How does a small helical protein hold on to a surface that is part oil and part salt? Our site, on a bacterial YHS domain-containing protein, mixes exposed aromatic rings with lysines and polar amides, so a binder must cover the greasy parts while accommodating the charges around them. All the structures and outcomes we will see are computed predictions, untested by experiment.

Here is the target: MKYAMIVCFMLVSVYAGEKKDFIRMDKKGVAVDGYDVVAYFVQGKPTKGQDKFVQEWRGAKWLFSSSENLEKFKKSPQKYAPQFGGFCAWAVGNGYTAKIDPTAWKIVDQKLYLNYNHSIQKQWEKDRKNLIHSGHKNWPKLVKKHLEKKSKK

And here is our starting binder, of 69 residues: QRREIRRLIRRFERLRERRGYDDDDFEFLFFLLKRQIDNGELTVDKALDAIEEFLDDEAAFERFLREAQ

In silico complex, binder last:
């Protein structure tokens, strides 16, 4: 009884310590419209991935432009994955989720943010400190909403 | 001005029902259009046109958003 409660508490604590997240993906389950998320950091530009360099992570397929970038993602996926599940950072900062343009991107404090288009990107950059902060406040609620939609289908 | 915003809300609600509750991009569209109206950057009539255009041609709507900026 006493040991079973301790083990159960430890298992619950470990499970509760895992962050629930939701990755924006297309109909084929591909994240970031098939763009290589490592390439933003390493090559400094938006780069399309290839089907032969793929990693499944957090329920999505992630494509890469090289075996080297694929291996970097495998070792540290959270380092390269975009913030807010790859949804528009400006939208999340305002309490919404929206699609993105993979060419509307910014790295801030070693974290990748994507936006709806270049016009929204410019608006986001003007207020990014506040929108990053509010985005983090909003994101857990948006994740819950998306997970609830997924479970009903 | 207040009556015009209510007209936008009612039109949005009717179109949302046809498209479904799960269209996050459509909800974001409404937020963007309302924000532009509140900022004086867009009229309600043009926002209503943009909503109809979005339902018919998403690419045309994306061009509209770029030009409105």
């Amino acid at each position: 009884m006493k040991y079973a409660m301790i083990v159960c508490f430890m298992l619950v604590s470990v499970y509760a310590g895992e962050k629930k997240d939701f990755i924006r993906m297309d109909k084929k389950g591909v994240a970031v419209d098939g763009y290589d998320v490592v390439a933003y950091f390493v090559q400094g530009k938006p780069t399309k991935g290839q089907d032969k360099f793929v990693q499944e992570w957090r329920g999505a397929k992630w494509l890469f432009s090289s075996s080297e970038n694929l291996e970097k993602f495998k070792k540290s996926p959270q380092k390269y994955a975009p913030q807010f599940g790859g949804f528009c950072a400006w939208a999340v900062g305002n309490g919404y989720t929206a699609k993105i343009d993979p060419t509307a991107w910014k790295i801030v404090d070693q974290k990748l943010y994507l936006n709806y288009n270049h016009s929204i990107q410019k608006q986001w950059e003007k207020d990014r400190k506040n929108l990053i902060h509010s985005g983090h406040k909003n994101w857990p609620k948006l994740v819950k909403k998306h997970l609830e939609k997924k479970s009903k289908k | 001005q207040r009556r015009e915003i209510r007209r936008l809300i009612r039109r949005f609600e009717r179109l949302r029902e046809r498209r479904g509750y799960d269209d996050d991009d459509f909800e974001f569209l409404f937020f963007l259009l309302k924000r532009q109206i509140d900022n004086g950057e867009l009229t309600v009539d043009k926002a209503l046109d943009a909503i109809e255009e979005f339902l018919d041609d998403e690419a045309a709507f994306e061009r509209f958003l770029r030009e409105a900026q």

Binder helix 2 lays Phe28, Phe31 and Leu32 against the patch around target Trp90, while Leu65 of helix 4 meets target Tyr116. Acidic binder residues face the target's Lys99 and Lys149. Each round edits the best design so far, which we call the parent.

## Round 1: Helix 1

The E13K variant is predicted to keep about the parent's binding strength. Binder Glu13 has no lasting contact with the target, which may explain why reversing its charge matters little. The variant cannot be placed reliably, however, and we keep the parent.

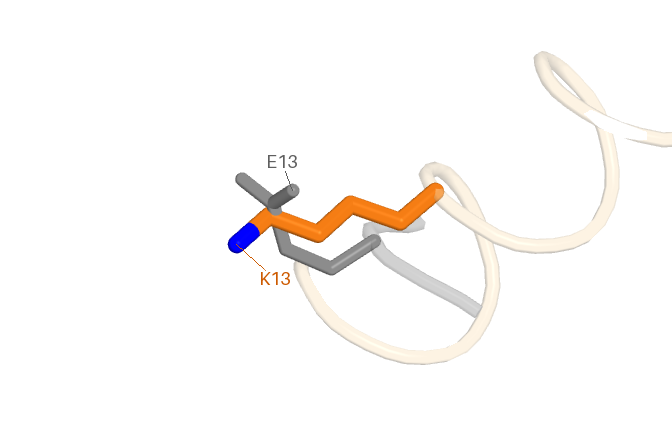
E13K on the earlier design's pose, with no target residue near enough to draw; close-ups show old side chains in gray, new ones in orange and target residues in blue. Here and below, any dashes link polar atoms that lie close in one sampled model; some don't hold up in repeat predictions, and the text doesn't count them.

## Round 2: A loop and helices 3 and 4

For E41Y+D56E+L65M, the predicted outcome is essentially no change in affinity. Binder positions 41 and 56 stay clear of the target before and after. Leu65 rests against target Tyr116, and methionine gives up that contact at no evident net cost. The parent stays.

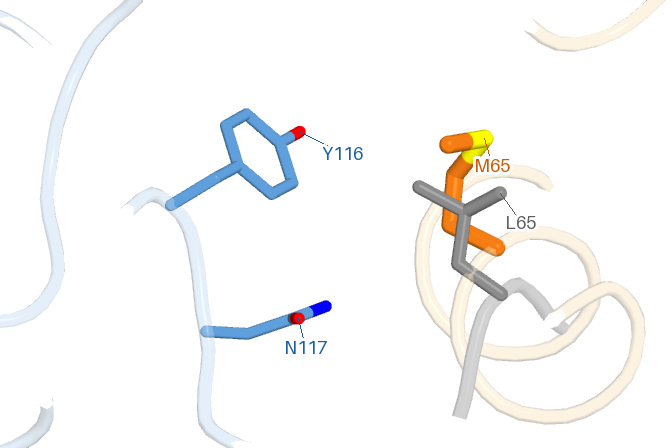
L65M with target Tyr116 and Asn117.

## Round 3: Two aspartates and a ring

Taken together, D22G+D24V+F31Y appears to disfavor binding in the model. In the parent, binder Asp22 lies against target Lys149, while Asp24 forms a salt bridge with that lysine and a hydrogen bond with Thr97. Glycine and valine side chains can make neither bond, a plausible cost. But Phe31, against the target's Trp90, Asn94 and Tyr96, also gains a hydroxyl, and the variant's pose is too uncertain to apportion blame.

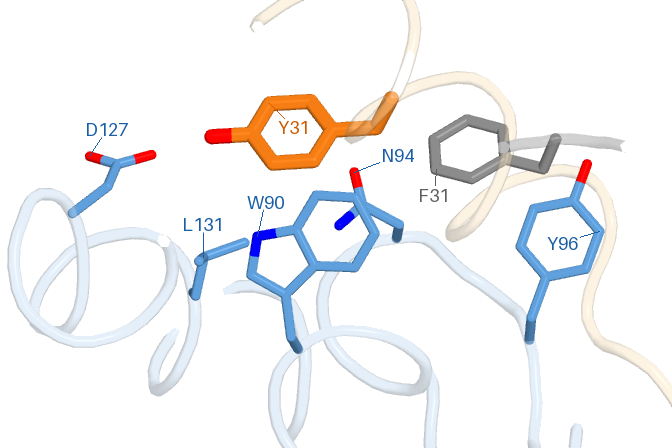
F31Y on the earlier design's pose, with target Trp90, Asn94 and Tyr96 among the residues drawn.

## Round 4: The middle of helix 2

For this binder, D25G+F28Y+L32K is predicted to hinder binding. Binder Phe28 nestles among target Trp90, Ala91, Tyr96, Ala98 and Tyr116, and Leu32 covers Trp90 and Ile120. A hydroxyl and a charge may be costly to bury there, and glycine removes the side chain with which Asp25 bonds to the backbone of target Lys99. No trustworthy pose emerges to separate these effects.

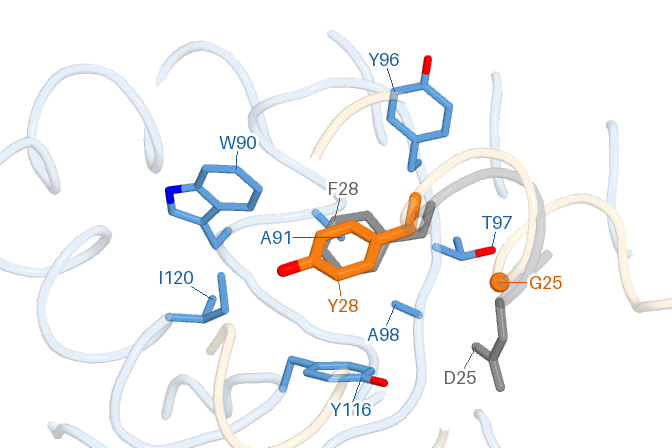
F28Y and D25G on the earlier design's pose, with target residues including Trp90, Tyr96 and Tyr116.

## Round 5: Two phenylalanines and the tail

In models of the complex, F28L+F61Y+Q69N binds less favorably than the parent, and its placement is unclear. Binder Phe61 only grazes target Tyr116, as Gln69 does Ser119 and Gln123. Suspicion therefore falls on position 28, where leucine stays hydrophobic but lacks the broad, flat face of a ring.

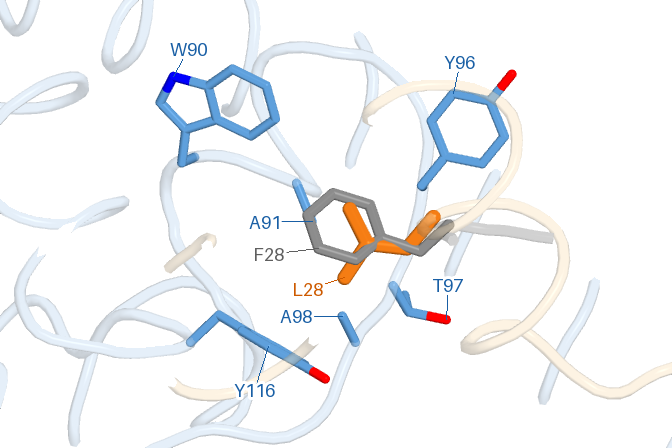
F28L on the earlier design's pose, with target residues including Trp90, Ala91 and Ala98.

## Round 6: Along helix 2

The modelled interaction of D25E+F28G+R35Q loses strength against the parent. Glycine strips away the ring at binder position 28, presumably leaving a hollow, and is a poor helix former besides. Asp25 by target Lys99 and Arg35 against Trp90 change too, and with no dependable pose we cannot judge them separately.

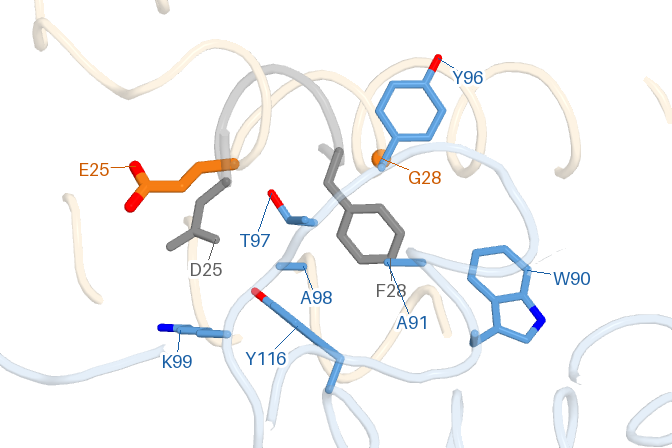
F28G and D25E on the earlier design's pose, with target residues including Trp90, Lys99 and Tyr116.

## Round 7: Two acids and a ring

For D25Q+F28L+E62A, the prediction is a loss of affinity. Binder Asp25 and Glu62 both engage target Lys99, the latter through a salt bridge, and both become neutral. Losing that attraction could compound the smaller side chain at 28, though the model finds no convincing arrangement to show it.

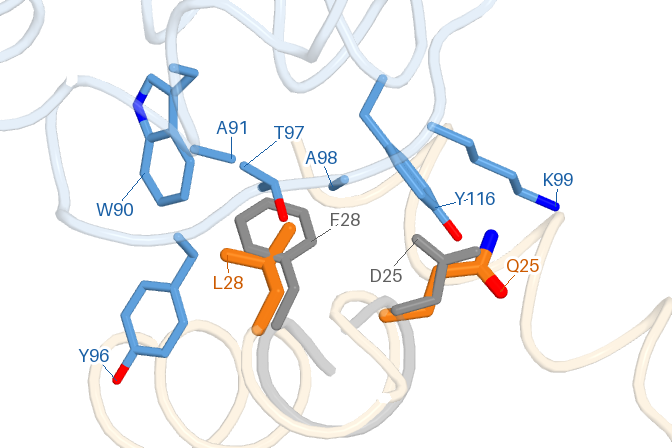
F28L and D25Q on the earlier design's pose, with target residues including Trp90, Tyr96 and Lys99.

## Round 8: A charge on helix 4

Taken on its own, E62K appears to disfavor binding in the prediction. The variant's pose is uncertain, but this edit is isolated: binder Glu62 pairs with target Lys99, and a lysine would likely turn that attraction into repulsion.

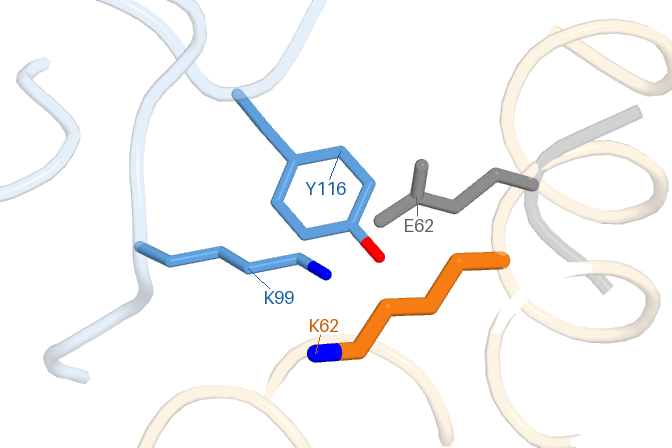
E62K on the earlier design's pose, with target Lys99 and Tyr116.

## Round 9: Aliphatic swaps and the tail

For this binder, F28L+L65I+Q69T is expected to hinder binding, and no pose stands out. Binder Leu65, against target Tyr116, becomes a beta-branched residue less suited to a helix, while Gln69 has little contact to lose. Leucine at 28 has now failed in three different combinations, making it the common suspect.

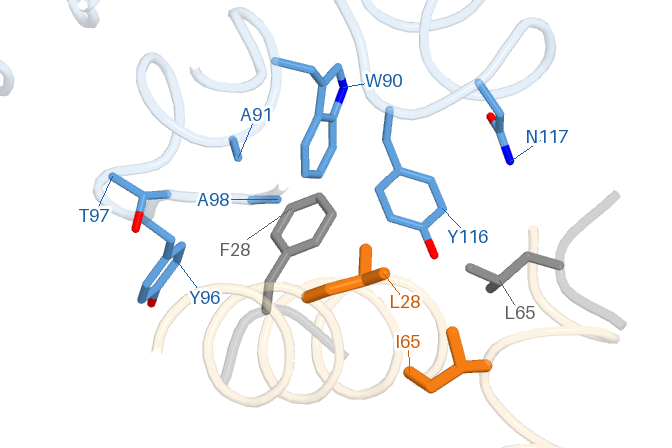
F28L and L65I with target residues including Trp90, Tyr96 and Tyr116.

## Round 10: Position 29 and the C-terminal end

In the modelled complex, L29R+R66E+Q69P binds more favorably than the parent. Binder Arg29 brushes target Tyr116, which leucine did not reach. Glu66 drops arginine's faint contact with target Asn117, Pro69 keeps a light touch on Gln123, and binder Asp25 no longer leans on Lys99. These small shifts do not explain the gain. All three edits carry forward.

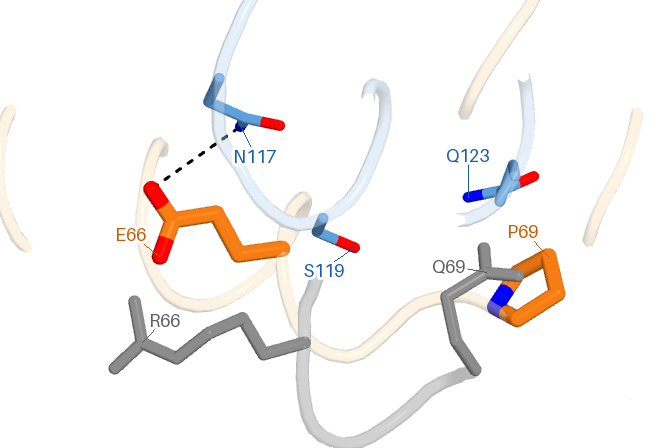
Q69P and R66E, with the old binder laid onto the new pose, beside target Asn117, Ser119 and Gln123.

## Round 11: Around the aromatic patch

The predicted interaction of E27Q+F31Y+L65M keeps roughly the parent's strength. Binder Tyr31 retains phenylalanine's contacts and adds a hydrogen bond to target Asn94. Met65 and Pro69 make backbone hydrogen bonds with target Tyr116 and Ser119, respectively, and Ala68 meets Tyr116. Meanwhile Gln27 draws back from target Tyr96, and the Glu62 salt bridge with Lys99 disappears. Gains and losses may cancel, and the parent stays.

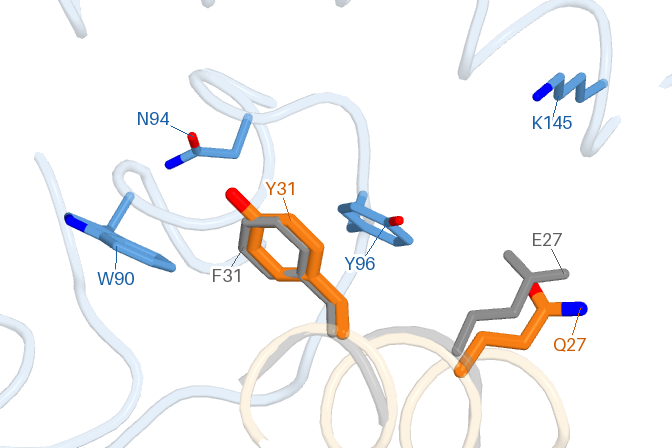
F31Y and E27Q with target Trp90, Asn94, Tyr96 and Lys145.

## Round 12: Positions 35 and 68

For R35F+A68D, we get a prediction of about unchanged affinity. Binder Phe35 lies against target Trp90, as arginine did, and also reaches Gln123, while position 68 stays out of contact. Either an arginine's long side chain or a ring seems able to cover this edge of the tryptophan. Neither edit is kept.

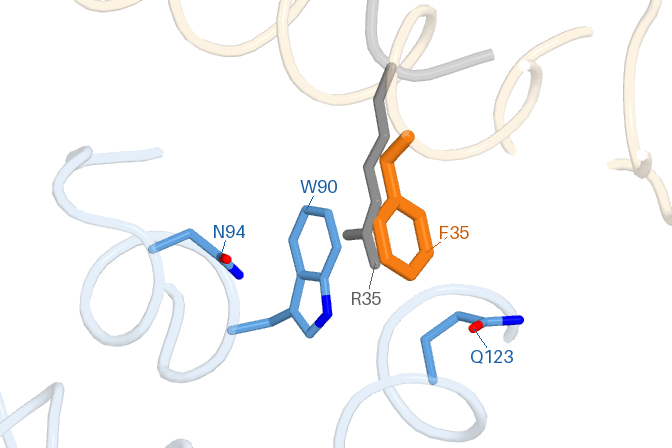
R35F with target Trp90, Asn94 and Gln123.

## Round 13: Either side of Phe28

As a pair, E27M+R29K appears to disfavor binding in the model, which cannot settle on a pose. Binder Glu27 rests on target Tyr96 with Lys145 nearby, and methionine removes its charge. Yet the neutral Gln27 was tolerated in round 11, so the loss of Arg29's guanidinium group beside target Tyr116 may matter as well.

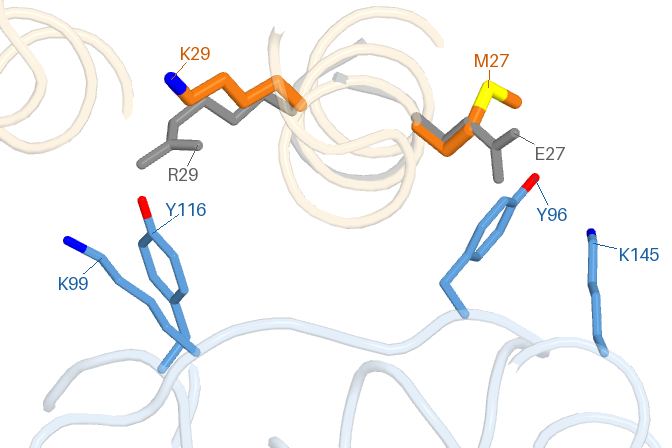
E27M and R29K with target Tyr96, Lys99, Tyr116 and Lys145.

## Round 14: A methylene and a hydroxyl

For this binder, D23E+F28Y is predicted to hinder binding severely. Binder Asp23 makes no persistent target contact, so the likelier cause is the hydroxyl added to Phe28. Its largely nonpolar pocket may offer neither room nor a hydrogen-bond partner, although the variant's pose is too doubtful to confirm that.

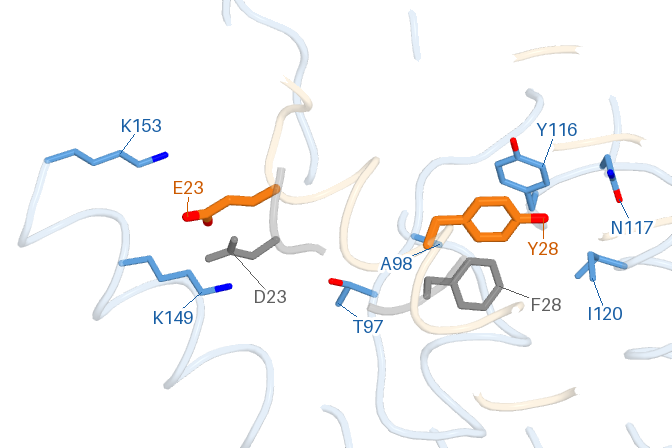
F28Y and D23E with target residues including Ala98, Tyr116, Ile120 and Lys149.

## Round 15: Position 68

In models of the complex, A68L binds more favorably than the parent. Binder Ala68 made no lasting contact, whereas leucine reaches target Gln123. Elsewhere in the binder, Leu65 meets target Ile120, Phe61 settles against Tyr116 and Glu58 hydrogen-bonds to that tyrosine, while Glu62 loses its salt bridge with Lys99. The larger side chain seems to seat helix 4 more snugly. This single edit earns the credit and carries forward.

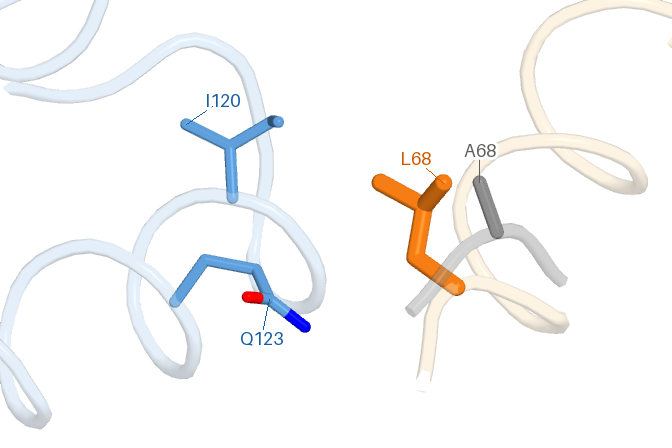
A68L with target Ile120 and Gln123.

## Round 16: A charge reversal and two reversions

The modelled interaction of E27K+E66R+L68A loses a great deal of strength against the parent. Binder Glu27 by now forms a salt bridge with target Lys145; lysine still lies on Tyr96 but puts like charges together. Arg66 loses a faint touch on target Ser119. With Ala68, the Gln123 contact goes, as do the contacts that Glu58, Phe61 and Leu65 just gained. Repulsion and looser packing probably both contribute.

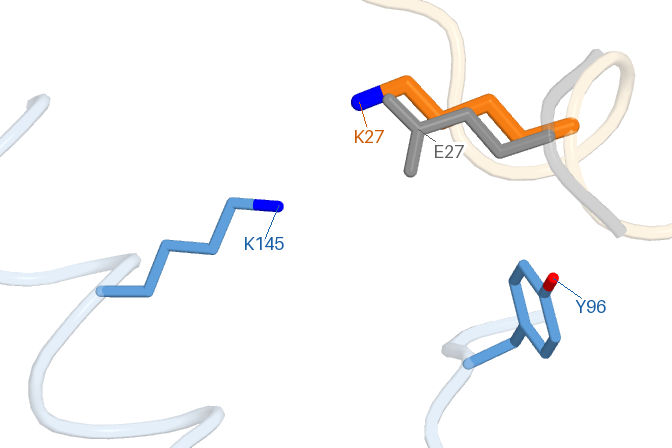
E27K with target Tyr96 and Lys145.

## Round 17: Three acidic side chains

For D24E+D25E+A59D, the predicted outcome is a gain of affinity. Binder Glu24 keeps the hydrogen bond to target Thr97 and extends to Ala98, giving up aspartate's bonds to His146 and Lys149. Glu25 switches from the backbone of target Lys99 to Tyr116, which it both lies against and hydrogen-bonds. Binder Glu58 releases Lys99 and Tyr116, and Asp59 makes no contact. The longer acids plausibly fit better, though neither is tested alone. All three edits are kept.

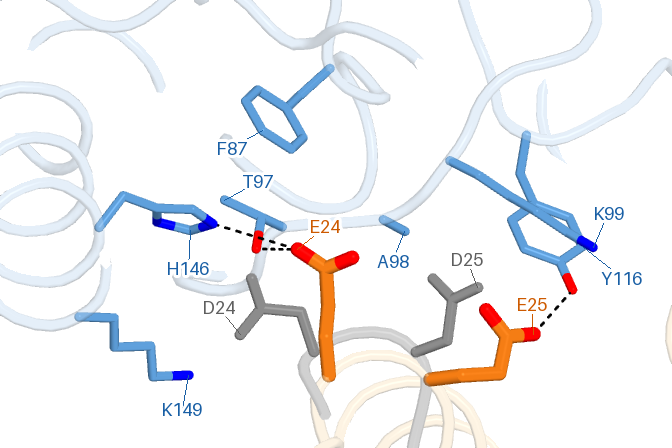
D24E and D25E with target residues including Thr97, Ala98, Lys99, Tyr116 and Lys149.

## Round 18: Hydrophobic replacements

Taken together, F28W+L32M+E66V appears to disfavor binding strongly in the prediction, leaving no credible pose. Tryptophan may be too bulky for the space binder Phe28 fills among target Trp90, Ala91, Ala98 and Tyr116. Changing Leu32, against Trp90, could add to the damage, as could placing valine in helix 4 near target Ser119.

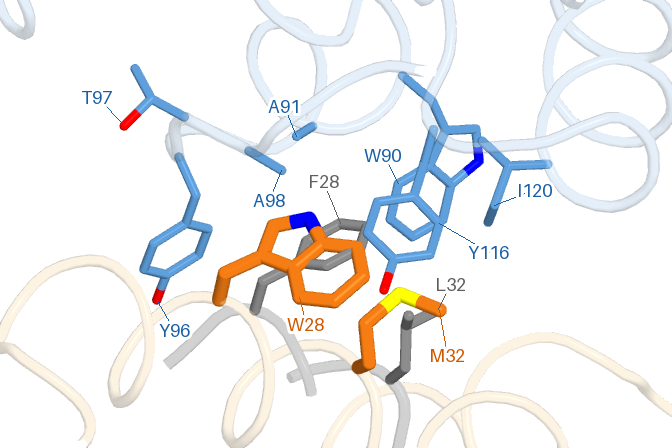
F28W and L32M with target residues including Trp90, Ala91, Tyr116 and Ile120.

## Round 19: Helices 1 and 4

For this binder, R18K+L65M is predicted to help binding. Binder position 18 stays away from the target, and Met65 touches Tyr116 and Ile120 just as leucine did. Around them, Phe28 reaches target Ile120, Leu68 gains a backbone hydrogen bond with Gln123, and Arg29 escapes the like charge of Lys99, while Phe61 leaves Tyr116. Flexible methionine may permit this settling, but it brought no net gain in rounds 2 and 11, so any benefit may depend on context. Both edits are kept.

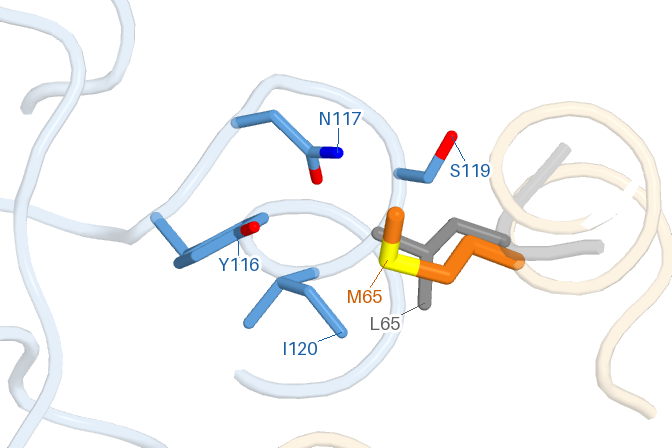
L65M with target Tyr116, Asn117, Ser119 and Ile120.

## What the target asks for

Round 19 gives our best design, with a confidently modelled interface and predicted binding far better than at the start. It carries R18K+D24E+D25E+L29R+A59D+L65M+R66E+A68L+Q69P.

Here is its sequence: QRREIRRLIRRFERLREKRGYDDEEFEFRFFLLKRQIDNGELTVDKALDAIEEFLDDEDAFERFMEELP

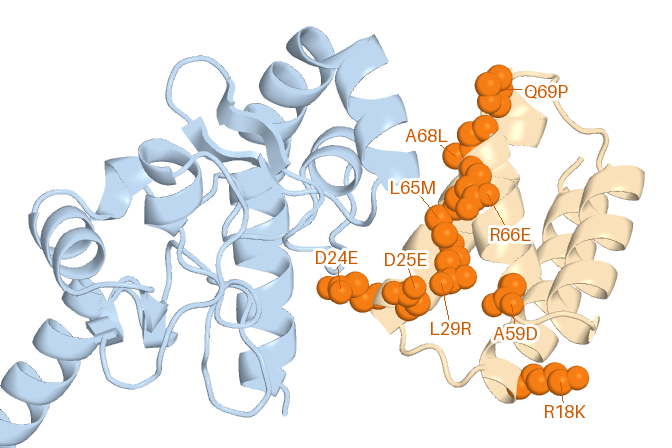
The whole final complex, with the target in pale blue, the binder in pale orange and side chains that differ from the start as orange spheres.

The predictions favor a hydrophobic center on binder helix 2, with Phe28 in the pocket, an aromatic ring at 31 and Leu32 over target Trp90 and Ile120. Position 35 appears to accept arginine or phenylalanine. At the rim, they favor Glu24 bonding to target Thr97, Glu27 against Tyr96, and Glu25 and Arg29 bonding to Tyr116. The binder's C-terminal end completes the surface, with Met65 against target Tyr116 and Ile120, and the leucine at 68 against Gln123, which also bonds to the backbone at 68 and 69.

They argue against shrinking Leu68, and against lysines facing the target's own lysines, as at binder positions 27 and 62, even though the final interface needs no salt bridge. Above all, they favor leaving Phe28 in place: although it is never edited alone, every variant that makes it smaller, larger or more polar is predicted to bind less well.